The nanobody (VHH) covered a surface of helix, strand and loop on its target, a DsrH/TusB family sulfur metabolism protein from unclassified Psychrosphaera, or possibly one domain of that protein. All structures and effects on binding reported here came from computation, not experiment.

Target sequence: MTTTNSLHILFTSDQWNNVKQLLSSGDKVVFTQDAVYRLPTIKPIDNISFFARELDCSARHIRENEHFEMINDLQWVEFCESANNILSW

Starting nanobody: QVQLVESGGGLVQAGGSLRLSCGASGTFYEIILIGWYRQASGKQRELVASISDTGVILYADSVKGRFTISRDNAKNTVYLQMNSLKPEDTAVYYCKALVLIGGTAQFYWGQGTQVTVSS

Structure prediction before any mutation:
Amino acid sequence: MTTTNSLHILFTSDQWNNVKQLLSSGDKVVFTQDAVYRLPTIKPIDNISFFARELDCSARHIRENEHFEMINDLQWVEFCESANNILSW
Amino acid sequence: QVQLVESGGGLVQAGGSLRLSCGASGTFYEIILIGWYRQASGKQRELVASISDTGVILYADSVKGRFTISRDNAKNTVYLQMNSLKPEDTAVYYCKALVLIGGTAQFYWGQGTQVTVSS
Repeated sequence: MTTTNSLHILFTSDQWNNVKQLLSSGDKVVFTQDAVYRLPTIKPIDNISFFARELDCSARHIRENEHFEMINDLQWVEFCESANNILSW
Repeated sequence: QVQLVESGGGLVQAGGSLRLSCGASGTFYEIILIGWYRQASGKQRELVASISDTGVILYADSVKGRFTISRDNAKNTVYLQMNSLKPEDTAVYYCKALVLIGGTAQFYWGQGTQVTVSS
């Protein structure tokens, strides 16, 4: 039995509703660039991890909340390079 | 459309050096993340080295100290300098990039270049 988790990378704020329909348990979602504007209204989803690039949040004045974790550039590279399957939005 | 084209592969004796290049071409793009993977016969593809849009570099443990990745932003080219080559470095080396075009990003792979290290 093989389980594959996906990394979803969002670049714009208007794709979130589409991404939600494709999420599977264990998936990670990283909000980047203008997608970080979605974060103040994001709600938790069971077994889905939410992240945002710190650089993009800082540039757009997006504050942390309990529903996502900011990641630095090293973590960003590690996420992209360690993912078995990557989808971009 | 974006194309990634690898070059610089070949046959080299153990202890030797090769320099791989990956050129990105296309209409317009920003390279967010670019790097090198390799796949030896019968094995899974593995990360060798990558470099981000902010200059952060990641190396596989097996190549640290021997390989150096660098990037020429003016030419949209990434290089992999491979020194002190070993037979276990024999593989097809692939360039992989995350490229942003018009607000949408996609991953691209090159077609690969063979590196063979003879003992």

Residues are numbered sequentially along each chain, not by an antibody scheme. The target's helical stretch from Asp73 to Glu81 presented hydrophobic side chains between acidic ones and met all three of the binder's CDR loops and part of its framework. Nearby, the target's Phe11, Ile86 and Ser88 faced CDR3, and its Arg53 faced CDR2. Each trial changed the binder and was compared with the best design so far, called the reference.

## Trial 1: positions 98 and 107

Changing leucine 98 to isoleucine and phenylalanine 107 to serine lowered computed binding. These CDR3 residues had rested against the target's Trp76 and Ile86, respectively. The variant could not be placed reliably on the target, so the responsible change remained unknown.

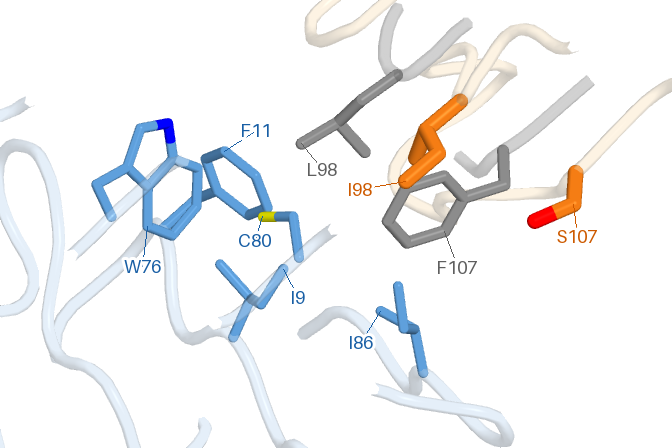
Leucine 98 to isoleucine and phenylalanine 107 to serine, with old side chains gray, new ones orange, and target residues including Trp76 and Ile86 blue. Only one of the repeated predictions is pictured each time, with dashes for its possible hydrogen bonds; some don't hold up in repeat predictions, and the text doesn't count them.

## Trial 2: positions 50 and 53

With serine 50 changed to asparagine and aspartate 53 to tyrosine, both in CDR2, the design was predicted to bind worse. The binder's Asp53 had formed a salt bridge with the target's Arg53, which neutral tyrosine could not reproduce. That loss may have contributed, but no dependable complex emerged.

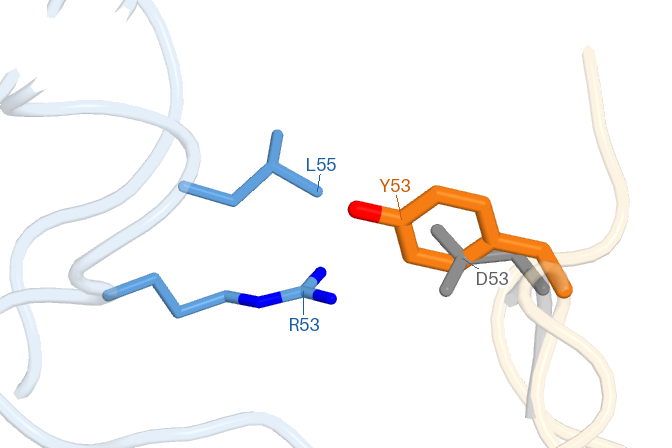
Aspartate 53 to tyrosine, overlaid on the reference pose near the target's Arg53 and Leu55.

## Trial 3: positions 100 and 107

Changing leucine 100 to glutamine and phenylalanine 107 to tyrosine raised computed binding. In CDR3, Gln100 preserved leucine's contact with the target's Phe11 and added a hydrogen bond to its Gln33. Tyr107 stayed against the target's Ile86 and hydrogen-bonded to the backbone of Cys80. Either new polar contact could have helped, and both changes entered the reference.

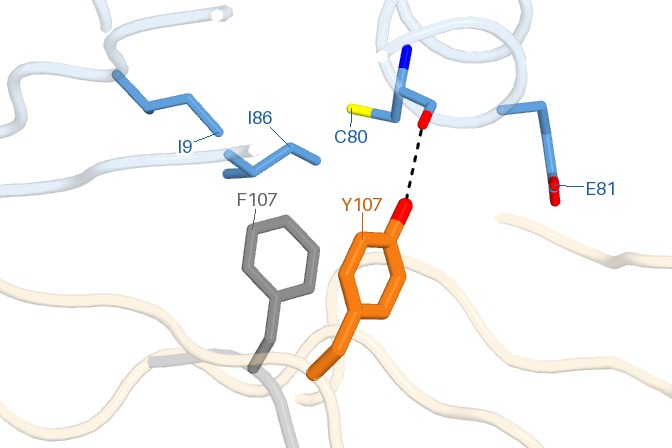
Phenylalanine 107 to tyrosine beside the target's Cys80, Glu81 and Ile86.

## Trial 4: position 32

Changing isoleucine 32 to asparagine was predicted to be highly damaging. This CDR1 residue had lain against the target's Phe11 and Trp76. Although the variant's placement was uncertain, a polar amide was probably a poor substitute for hydrocarbon against two aromatic rings.

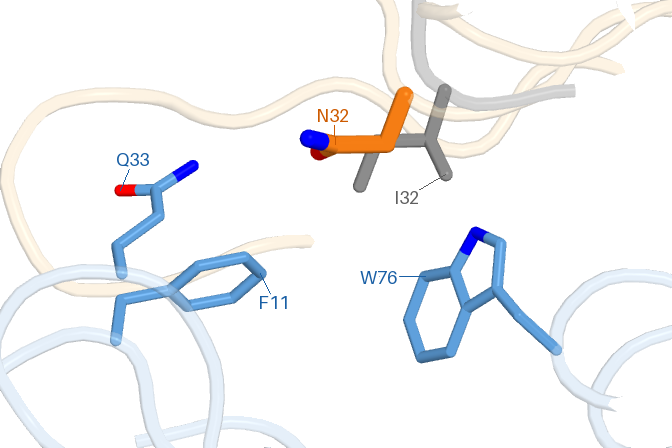
Isoleucine 32 to asparagine near the target's Phe11, Gln33 and Trp76.

## Trial 5: positions 56 and 103

Together, valine 56 to alanine and glycine 103 to tryptophan were expected to help binding. In CDR2, Ala56 retained contact with the target's Asp73 but gave up Leu74 and Val77. In CDR3, where glycine had only grazed the target, Trp103 lay against its Phe11 and Thr12 and made a backbone hydrogen bond to Gln15. The large ring plausibly buried more surface, although its effect was not isolated. Both changes were carried forward.

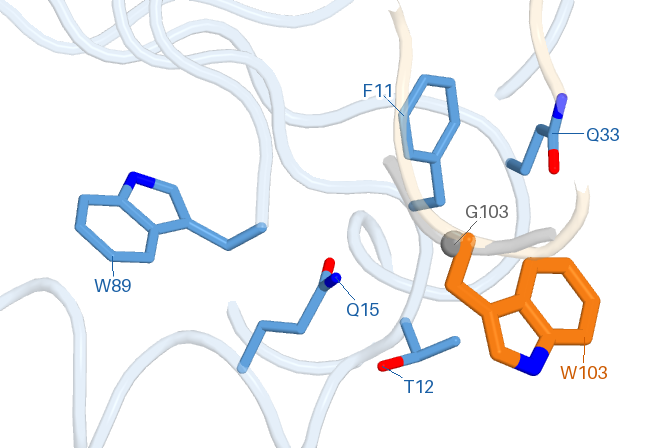
Glycine 103 to tryptophan beside the target's Phe11, Thr12 and Gln15.

## Trial 6: position 50

Changing serine 50 to aspartate brought computed binding down. The binder's Ser50 had been hydrogen-bonded to the target's Glu81, whereas aspartate placed a second negative charge beside it. Repulsion was the likely cause, and the binder's Leu33 and Leu58 also lost contact with that glutamate.

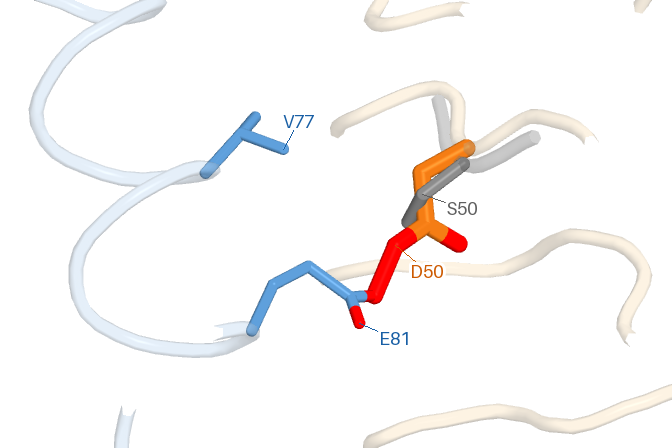
Serine 50 to aspartate near the target's Val77 and Glu81.

## Trial 7: position 107

Changing tyrosine 107 to valine was predicted to be advantageous. Valine lost the hydrogen bond to the target's Cys80 backbone and scarcely reached Ile86, so its own contacts did not explain the gain. Elsewhere, the binder's Leu98 gained contact with Cys80 and its Tyr37 with Glu81, suggesting that the interface had settled differently. Val107 joined the reference.

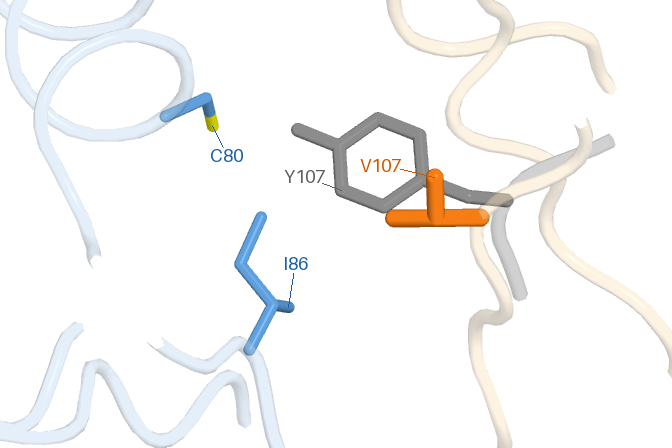
Tyrosine 107 to valine near the target's Cys80 and Ile86.

## Trial 8: positions 58 and 105

After leucine 58 was changed to histidine and alanine 105 to tyrosine, the design was predicted to bind far worse. Leu58 in CDR2 had covered the target's Leu74, Val77 and Glu78, while Ala105 in CDR3 had touched Phe11 and made a backbone hydrogen bond to Ser88. No reliable arrangement was found, leaving altered packing at 58 and crowding at 105 as possible causes.

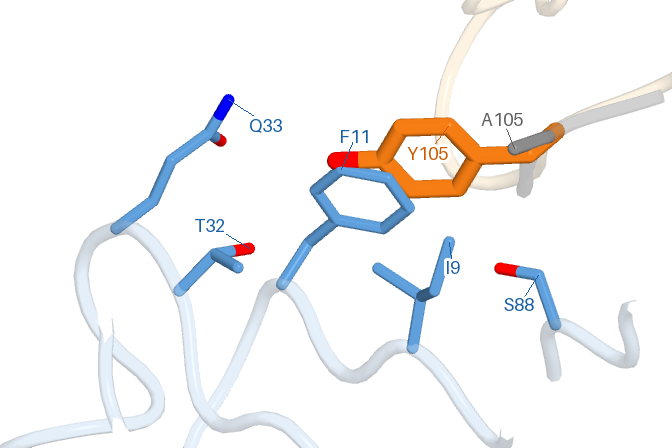
Alanine 105 to tyrosine, overlaid on the reference pose near the target's Ile9, Phe11 and Ser88.

## Trial 9: positions 50 and 58

Changing serine 50 to glycine and leucine 58 to isoleucine sharply reduced computed binding. Glycine could not keep serine's hydrogen bond to the target's Glu81, and the salt bridge from the binder's Lys96 to that glutamate also disappeared. Of leucine's three target partners, Ile58 reached only Val77. Both changes thus thinned the coverage of the helix, and either could have been costly.

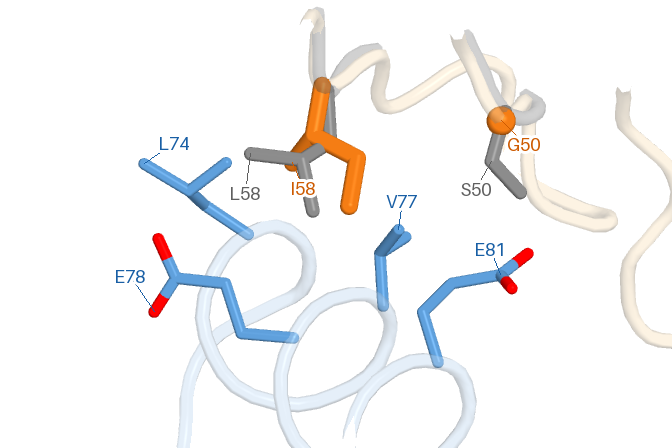
Serine 50 to glycine and leucine 58 to isoleucine, with the target's Leu74, Val77, Glu78 and Glu81.

## Trial 10: positions 33 and 100

Leucine 33 to histidine, combined with glutamine 100 to isoleucine, was expected to hurt binding severely. Leu33 in CDR1 had pressed against the target's Val77 and Glu81, a fit that a polar ring may have disturbed. Isoleucine could not replace Gln100's hydrogen bond to the target's Gln33. The modelled complex was too uncertain to show either effect.

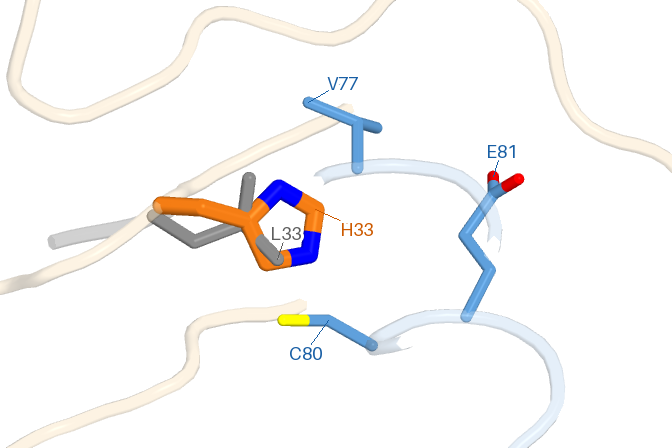
Leucine 33 to histidine near the target's Val77, Cys80 and Glu81.

## Trial 11: positions 58 and 105

Computed binding fell steeply on changing leucine 58 to valine and alanine 105 to leucine. Val58 touched the target's Val77 but no longer Leu74 or Glu78. Leu105 added contacts with the target's Ile9 and Ser88, yet the binder's Ile32 left Phe11, its Leu98 left Ile86, and its Trp103 lost the bond to Gln15. The extra bulk may have displaced its neighbors, though the shorter side chain at 58 could also have mattered.

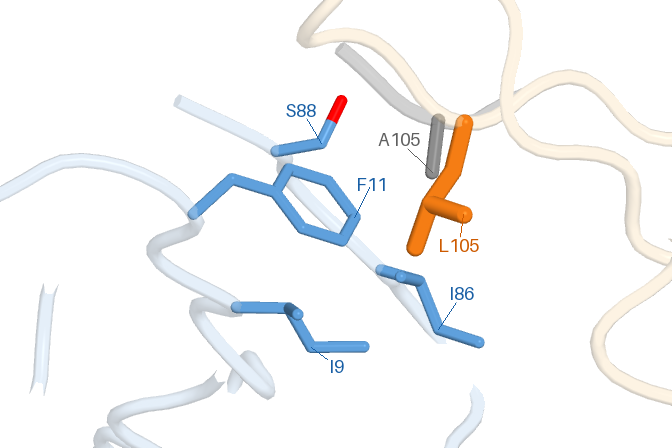
Alanine 105 to leucine among the target's Ile9, Phe11, Ile86 and Ser88.

## Trial 12: position 56

A change of alanine 56 to aspartate was predicted to be very damaging. Alanine had sat against the target's Asp73, where a larger, negatively charged side chain would probably have been crowded and repelled. The variant gave no trustworthy structure in which to check this.

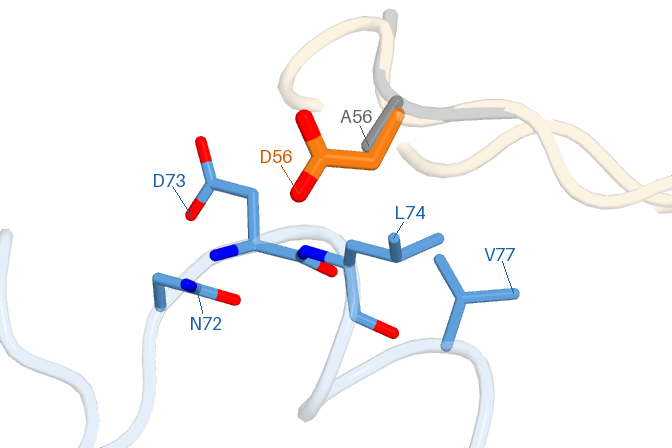
Alanine 56 to aspartate, overlaid on the reference pose near the target's Asp73, Leu74 and Val77.

## Trial 13: positions 50 and 98

With serine 50 changed to arginine and leucine 98 to proline, the design was predicted to bind much worse, and its position on the target was unresolved. Arginine complemented the charge of the target's Glu81 but may have been too large for serine's place. Proline may have distorted CDR3 where Leu98 had met the target's Cys80 and Ile86.

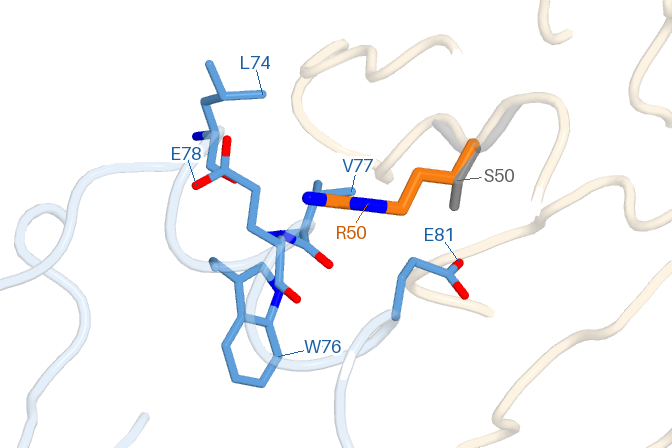
Serine 50 to arginine, overlaid on the reference pose near the target's Val77, Glu78 and Glu81.

## Trial 14: position 54

Changing threonine 54 to alanine was predicted to be tolerated, with little effect on binding. This CDR2 residue stayed against the target's Asp73 but lost its hydrogen bond to it. That bond apparently contributed little, perhaps because water could replace it. The reference kept threonine.

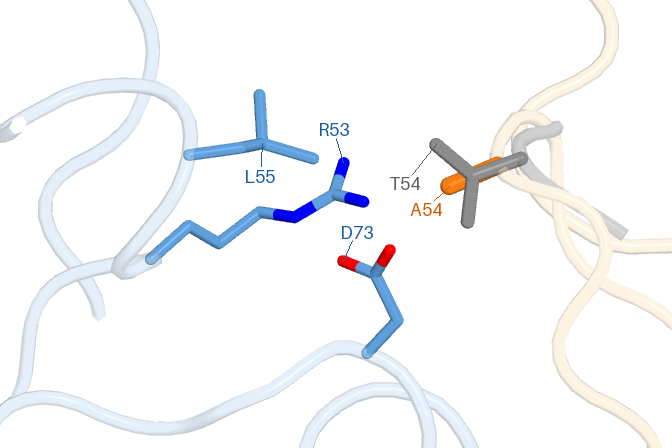
Threonine 54 to alanine near the target's Arg53, Leu55 and Asp73.

## Trial 15: positions 58 and 98

Changing leucine 58 to valine and leucine 98 to tryptophan drove computed binding far down. Valine had already shown a shorter reach along the target's helix in trial 11, and tryptophan may have overfilled the space by the target's Cys80 and Ile86. Without a convincing model of the complex, both explanations remained tentative.

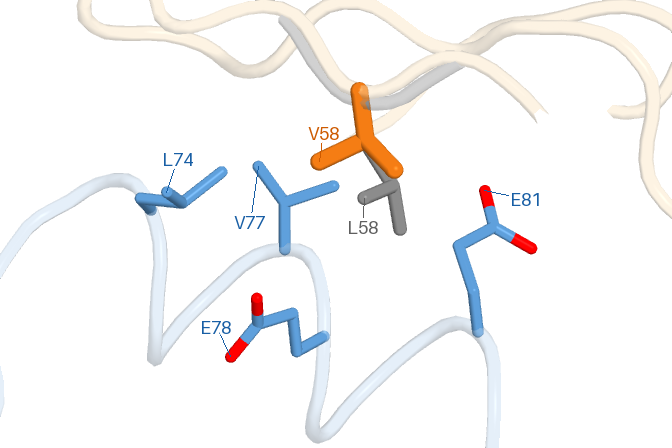
Leucine 58 to valine, overlaid on the reference pose near the target's Leu74, Val77 and Glu78.

## Trial 16: position 105

Changing alanine 105 to threonine was expected to hurt binding greatly. Threonine kept alanine's contacts and added a hydrogen bond to the target's Ser88. However, the binder's Thr104 lost contact with Ser88, and its Trp103 again lost the bond to Gln15. Even modest enlargement here seemed to unsettle CDR3, consistent with the earlier tyrosine and leucine variants.

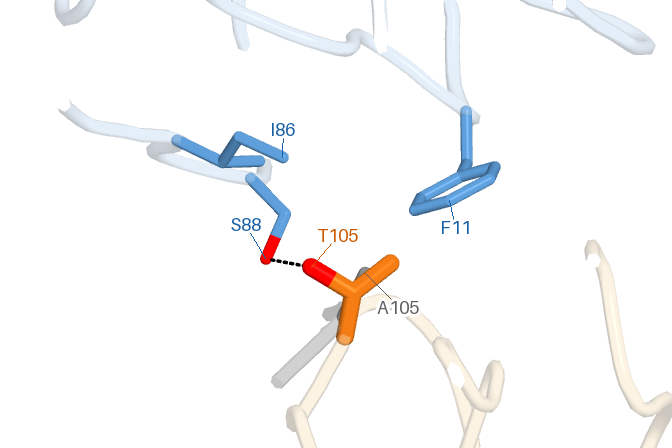
Alanine 105 to threonine beside the target's Phe11, Ile86 and Ser88.

## Trial 17: positions 50 and 104

The design with serine 50 changed to proline and threonine 104 to glycine was predicted to bind worse. Pro50 touched the target's Val77 and Glu81 but lacked serine's hydrogen bond. In CDR3, Gly104 largely gave up threonine's packing against the target's Ser88 and Trp89. Either loss could have accounted for the decline.

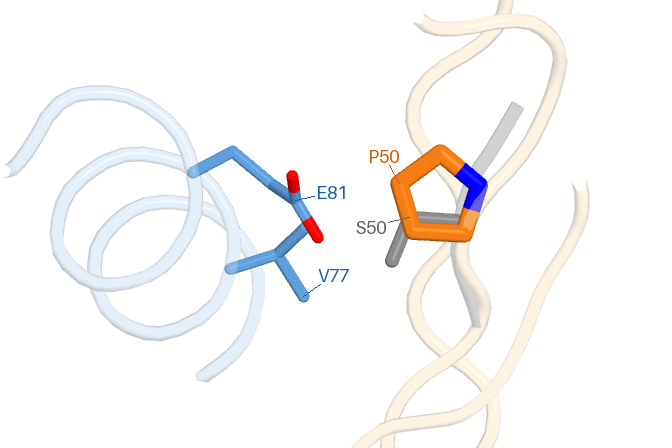
Serine 50 to proline beside the target's Val77 and Glu81.

## Trial 18: position 104

Changing threonine 104 to arginine left computed binding about level. Arginine maintained contact with the target's Trp89 but not Ser88, suggesting that this position had room for a long, charged side chain. Threonine remained in the reference.

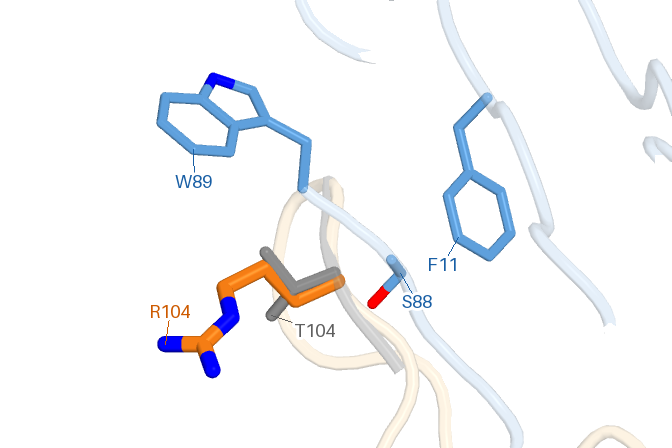
Threonine 104 to arginine near the target's Phe11, Ser88 and Trp89.

## Trial 19: position 56

Changing alanine 56 to tryptophan caused a large drop in computed binding. Tryptophan touched the target's Leu74 as well as Asp73, so the contacts alone did not explain the result. Taken with the valine and aspartate versions, it suggested that the site suited a small, uncharged residue.

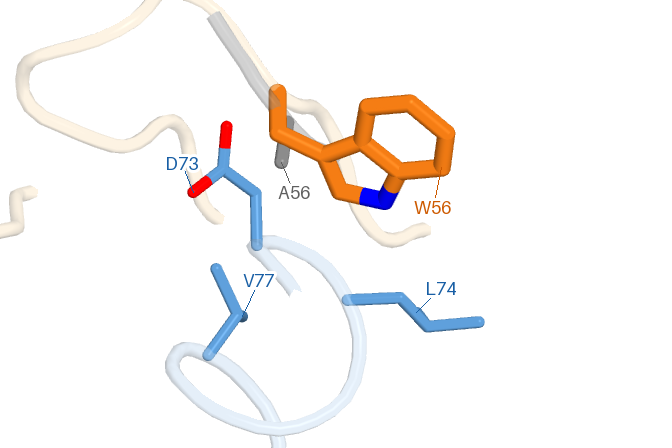
Alanine 56 to tryptophan against the target's Asp73, Leu74 and Val77.

## The final design and the target's preferences

The best design came from trial 7 and was predicted to bind far better than the start, with a confidently modelled interface. It carried valine 56 to alanine, leucine 100 to glutamine, glycine 103 to tryptophan and phenylalanine 107 to valine.

Final nanobody: QVQLVESGGGLVQAGGSLRLSCGASGTFYEIILIGWYRQASGKQRELVASISDTGAILYADSVKGRFTISRDNAKNTVYLQMNSLKPEDTAVYYCKALVQIGWTAQVYWGQGTQVTVSS

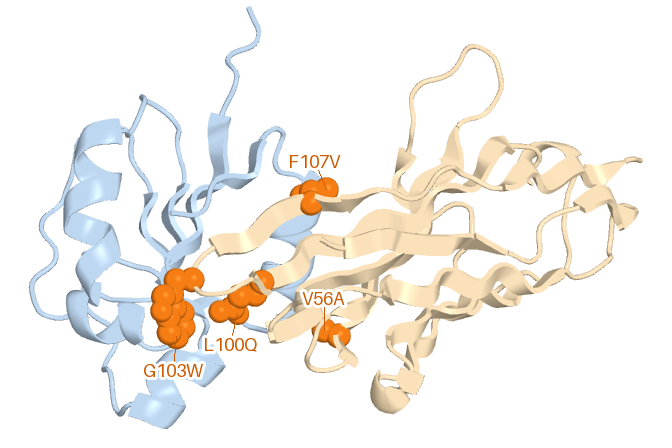
The final complex, with the target pale blue, the binder pale orange and side chains that differ from the start as orange spheres.

Along the target's helix, the predictions favored hydrophobic cover from the binder's Leu33, Leu58 and Leu98, although these were only ever changed alongside other positions. The target's Glu81 was served by a small hydrogen-bond donor, the binder's Ser50, together with Tyr37 and Lys96, while the target's Arg53 paired with the binder's Asp53.

Around the target's Phe11, the favored binder offered hydrophobic Ile32, a small Ala105, an amide at 100 to reach the target's Gln33, and a large aromatic ring at 103, the last two each introduced in a paired change. Valine was preferred to tyrosine at binder position 107, and positions 54 and 104 each tolerated a substitution.

The predictions argued against acidic side chains facing the target's Asp73 or Glu81, a polar residue at binder position 32, and added bulk at 56 or 105. They favored extra contacts only where the surrounding interface could accommodate them.